Target, a restriction endonuclease type IV Mrr domain-containing protein: MTIFVSFFVAGNSGTVPHESISMRIIEHTLPDSIGVFGSWVALEDSELETLDVNSLIDHLISRLRAVSSGNSDAGAYHALMVGILEFIFYPNLINPVKELEINQGRKRIDISFDNGAPPDGFFYRLQHSFQIPCPYIFFECKNYSRDVSNPELDQMIGRLSPNRGRFGIIVCRNIEDEDAFLKRCADSYKDQHGLIVPLTDADITQILEQKKAGILHFEEDILTEKARKIMT

Starting nanobody, numbered sequentially along the chain: QVQLVESGGGLVRTGGSLRLSCAASGSINEILYAKWYRQAPGLQREWIATINNLGETYYASSVEGRFTGSRENEETVYLYLNNLEPEDTAVYYCEVNFPGSWDDYWGQGTQVTVSS

All structures and effects described here come from a structural model and are plausible predictions, unconfirmed by measurement.

## Variant 1: W102->F

W102->F, in the binder's CDR3, is predicted to weaken binding greatly. The tryptophan lies against target helix residues F122, R125, L126, F130, T224, A227, R228 and M231, and its backbone hydrogen-bonds to R125. With phenylalanine, no reliable complex emerges. The smaller ring probably cannot fill this broad, largely nonpolar site.

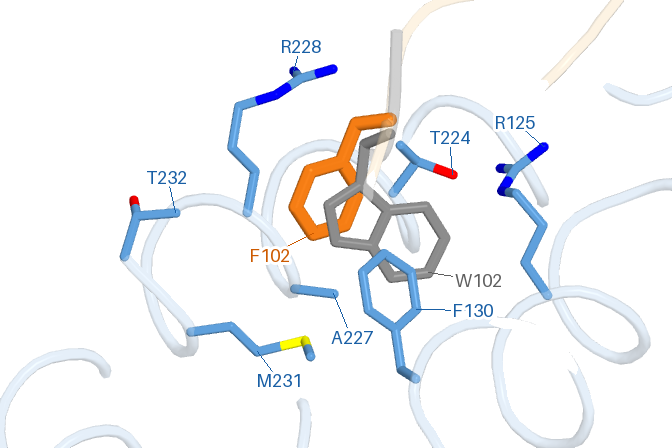
W102->F near target R125, F130, R228 and M231, with the old side chain gray, the new one orange and target residues blue. Throughout, dashed lines are the polar contacts of just the one model drawn; the description keeps to bonds found in a majority of the models.

## Variant 2: L32->I + K35->G + G100->R

The calculation strongly disfavors L32->I + K35->G + G100->R. In the parent sequence, CDR1 residue L32 touches target Y124, R125 and H128, and K35 forms a salt bridge with target D120. In CDR3, the G100 backbone hydrogen-bonds to target S129. The variant cannot be placed confidently, and the three effects cannot be separated.

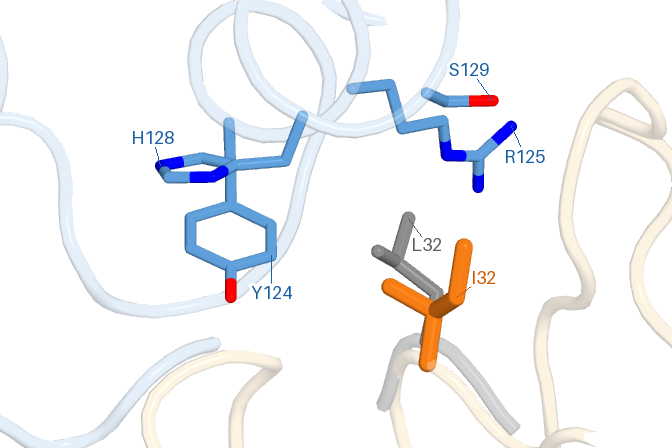
L32->I overlaid on the parent pose, beside target Y124, R125, H128 and S129.

## Variant 3: L32->V

L32->V is predicted to strengthen binding. Valine keeps only target H128 among leucine's partners, and the binder shifts. Its Y33 gains a hydrogen bond to the target D120 backbone, and its N53 backbone gains one to target Y124, while its T50 loses one to D120. A shorter side chain may let the loops settle more comfortably. This variant becomes the parent sequence.

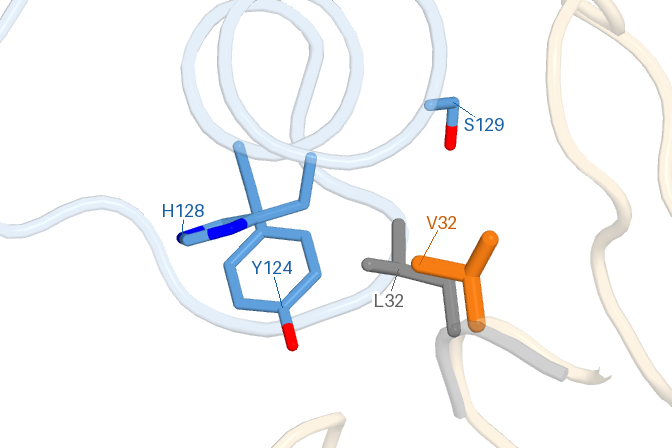
L32->V near target Y124, H128 and S129, with the old binder overlaid on the new pose.

## Variant 4: Y58->R + P99->M + S101->T

Y58->R + P99->M + S101->T is favored by the calculation. In CDR2, Y58 has no consistent partner in the parent, whereas arginine rests against target P119. In CDR3, methionine packs against target S129, which proline only grazes, and position 101 stays peripheral. Binder V32 adds contacts with target Y124 and S129, although the hydrogen bonds gained in variant 3 disappear. Added packing may explain the gain, but no single substitution can be credited. All three carry forward.

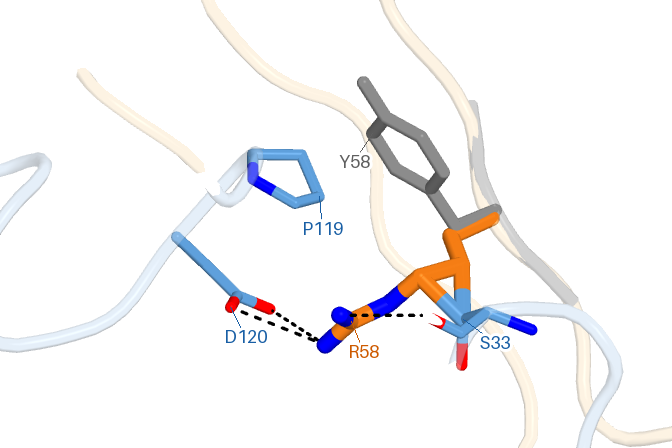
Y58->R near target S33, P119 and D120, with the old binder overlaid on the new pose.

## Variant 5: K35->A

Much weaker binding is predicted for K35->A. This CDR1 lysine lies against target D120, and the alanine variant has no dependable pose. Alanine presumably lacks both the reach and the positive charge that suit this acidic loop residue.

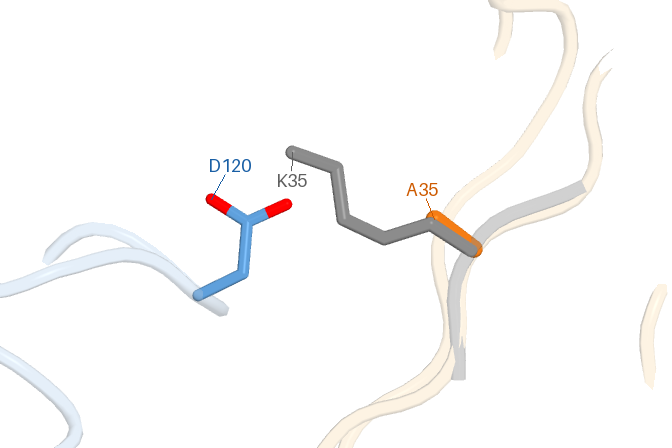
K35->A overlaid on the parent pose, beside target D120.

## Variant 6: N97->W

N97->W, in CDR3, is heavily disfavored by the calculation. Asparagine sits against target R125, while tryptophan leaves the model without a convincing complex. The bulky indole probably crowds a region where binder Y33, W102 and D104 also meet that arginine.

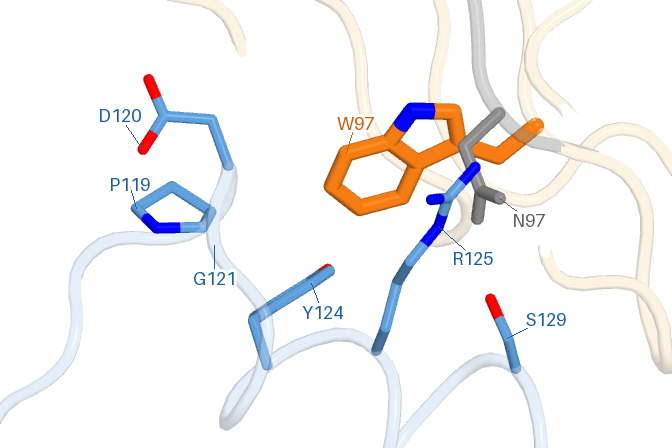
N97->W near target D120, Y124, R125 and S129.

## Variant 7: V32->T

The calculation favors V32->T. Threonine keeps valine's contacts with target Y124, H128 and S129, while binder N52 and M99 lose their packing against target P119 and S129, respectively. These contacts do not explain the gain, though a hydroxyl on a similarly sized side chain may suit the polar surroundings. T32 joins the parent sequence.

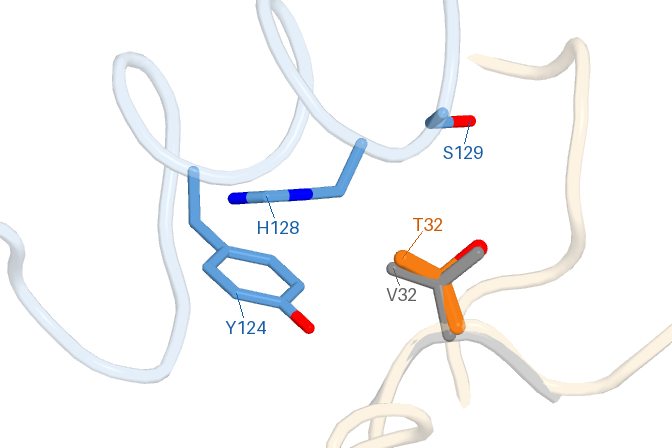
V32->T beside target Y124, H128 and S129.

## Variant 8: N53->S

N53->S, in CDR2, is predicted to weaken binding sharply. Like asparagine, serine hydrogen-bonds to target Y124, and it even adds a bond through its backbone. However, binder T32 stops packing against Y124, and binder T50 loses its hydrogen bond to target D120. The cost may lie in these wider rearrangements.

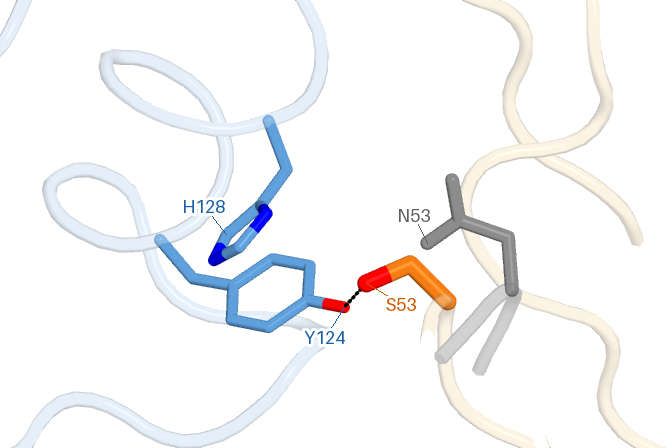
N53->S beside target Y124 and H128.

## Variant 9: G100->S

G100->S is strongly disfavored by the calculation. The CDR3 glycine uses its backbone to hydrogen-bond with both the backbone and side chain of target S129. Serine yields no trustworthy pose, suggesting that this close approach needs glycine's small size or conformational freedom.

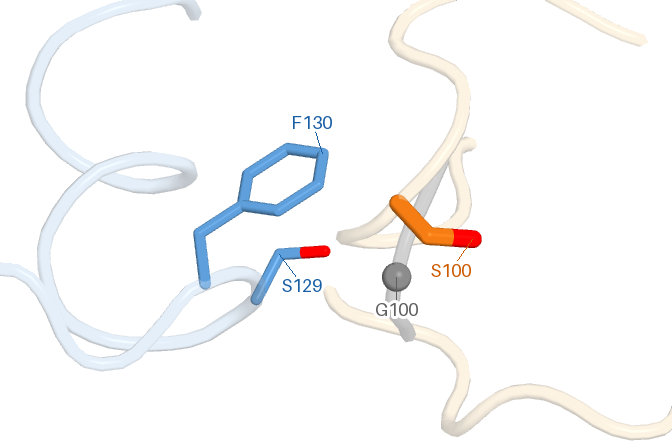
G100->S overlaid on the parent pose, near target S129 and F130.

## Variant 10: T32->L + R58->Y + T101->S

T32->L + R58->Y + T101->S restores three starting residues and is predicted to weaken binding substantially. In the parent, T32 meets target Y124, H128 and S129, R58 meets target P119, and T101 only skims the surface. The variant has no reliable placement. M99, the only remaining change from the start, appears insufficient to preserve the gains.

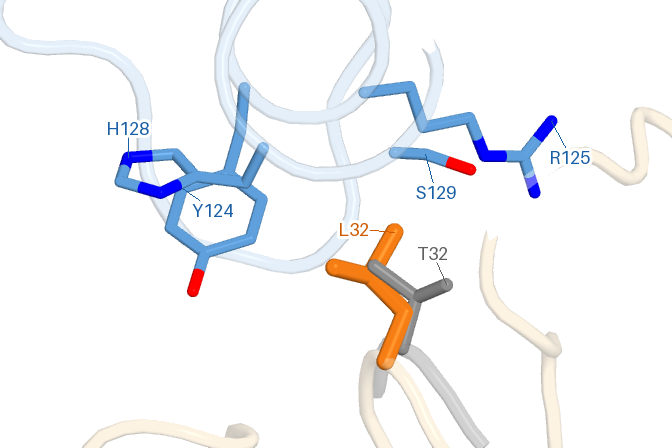
T32->L near target Y124, R125, H128 and S129.

## Variant 11: T32->Y + T50->K + E56->F

The calculation disfavors T32->Y + T50->K + E56->F by a wide margin. In the parent, T32 fits against the target helix, T50 in CDR2 touches target P119 and hydrogen-bonds to D120, and E56 makes only glancing contact. No credible complex remains. Enlarging two closely packed threonines may cause crowding, but this variant isolates no cause.

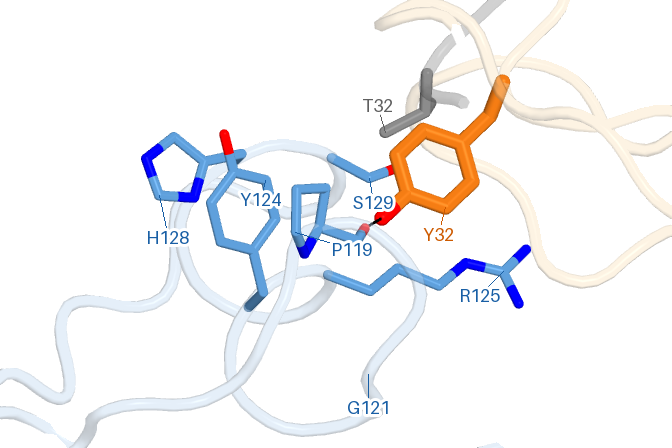
T32->Y near target Y124, R125, H128 and S129.

## Variant 12: N52->A

For N52->A, the prediction is far weaker binding. The CDR2 asparagine hydrogen-bonds to the target P119 backbone and to Y124, against which it also packs. Alanine merely touches P119, and binder T50 loses its bond to target D120. The amide likely matters because it bridges the target's loop and helix.

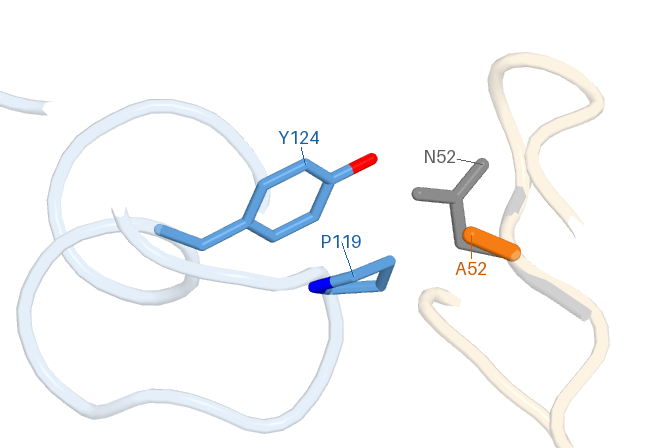
N52->A beside target P119 and Y124.

## Variant 13: R58->S

R58->S is predicted to weaken binding markedly. Arginine reaches target P119, whereas serine finds no lasting partner, and binder Y33 trades target G121 and R125 for P119. A long side chain seems useful at this edge of the interface.

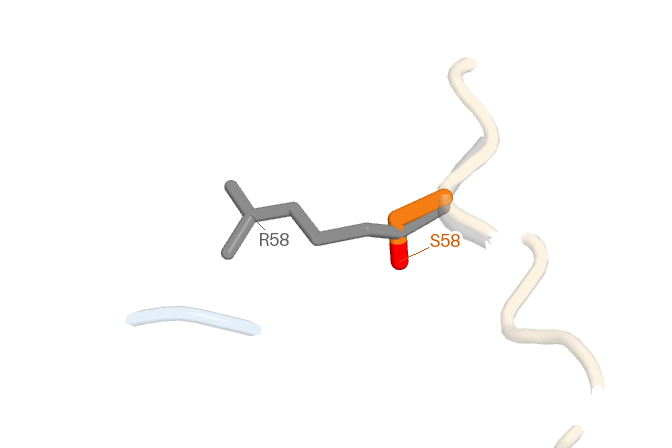
R58->S, with the old binder overlaid on the new pose and no target residue close enough to draw.

## Variant 14: E56->F

On its own, E56->F is strongly disfavored by the calculation. The CDR2 glutamate only brushes target P119 and Y124. Phenylalanine packs against P119, while binder Y33 loses contact with target G121. These small changes do not account for so large a penalty.

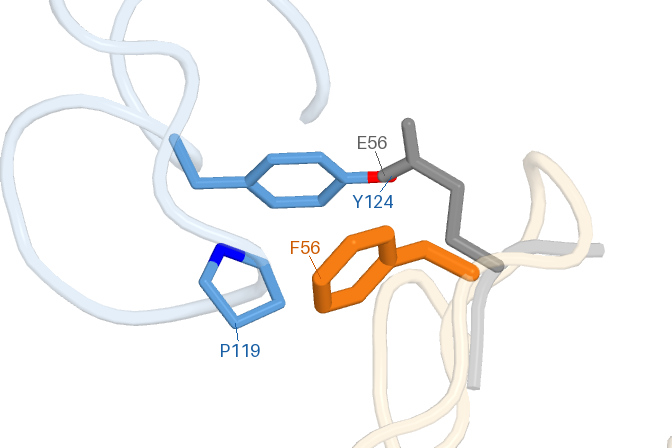
E56->F beside target P119 and Y124.

## Variant 15: L54->T

The model predicts that L54->T greatly weakens binding. This CDR2 leucine rests against target Y124 and H128, but threonine holds no steady contact, and binder T32 and Y33 rearrange. Threonine is probably too short and polar to cover the two rings.

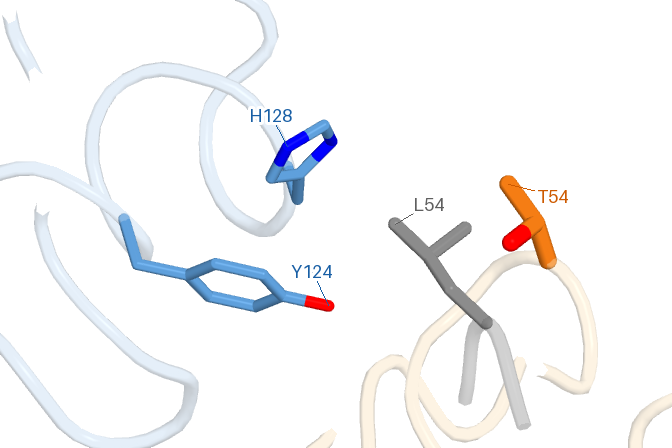
L54->T beside target Y124 and H128.

## Final design

The best design is variant 7, which carries L32->T + Y58->R + P99->M + S101->T. It has a confidently modelled interface and is predicted to bind much more strongly than the starting nanobody.

Final sequence: QVQLVESGGGLVRTGGSLRLSCAASGSINEITYAKWYRQAPGLQREWIATINNLGETRYASSVEGRFTGSRENEETVYLYLNNLEPEDTAVYYCEVNFMGTWDDYWGQGTQVTVSS

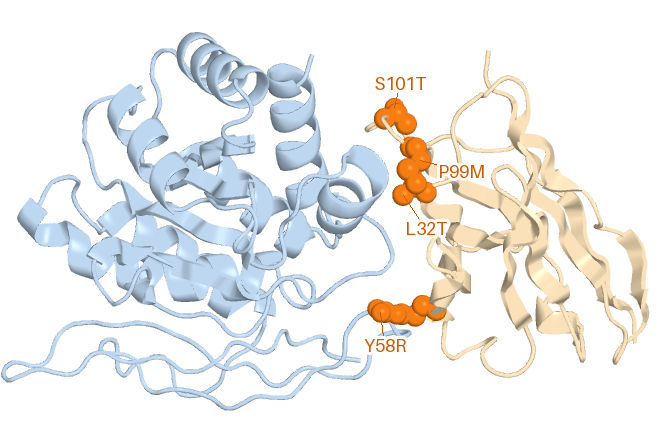
The final complex, with the target pale blue, the binder pale orange and side chains that differ from the start as orange spheres.

In CDR3, the predictions favor a large aromatic, W102, in the nonpolar site between the target's helices. They also favor glycine at 100 beside target S129 and a compact N97 beside target R125. Binder D103 and D104 form salt bridges with target R228 and R125, respectively, although no variant tests them.

At the target's P119 and D120 loop, the favored binder offers a positive K35, a hydrogen-bonding T50 and a long R58. Around target Y124 and H128, it offers a small, branched T32, the amides N52 and N53, a hydrophobic L54 and the untested aromatic Y33.

The predictions argue against shrinking binder residues 35, 52, 53, 54, 58 or 102, adding bulk at 97 or 100, and placing phenylalanine at 56. An extra contact or hydrogen bond does not by itself signal stronger predicted binding.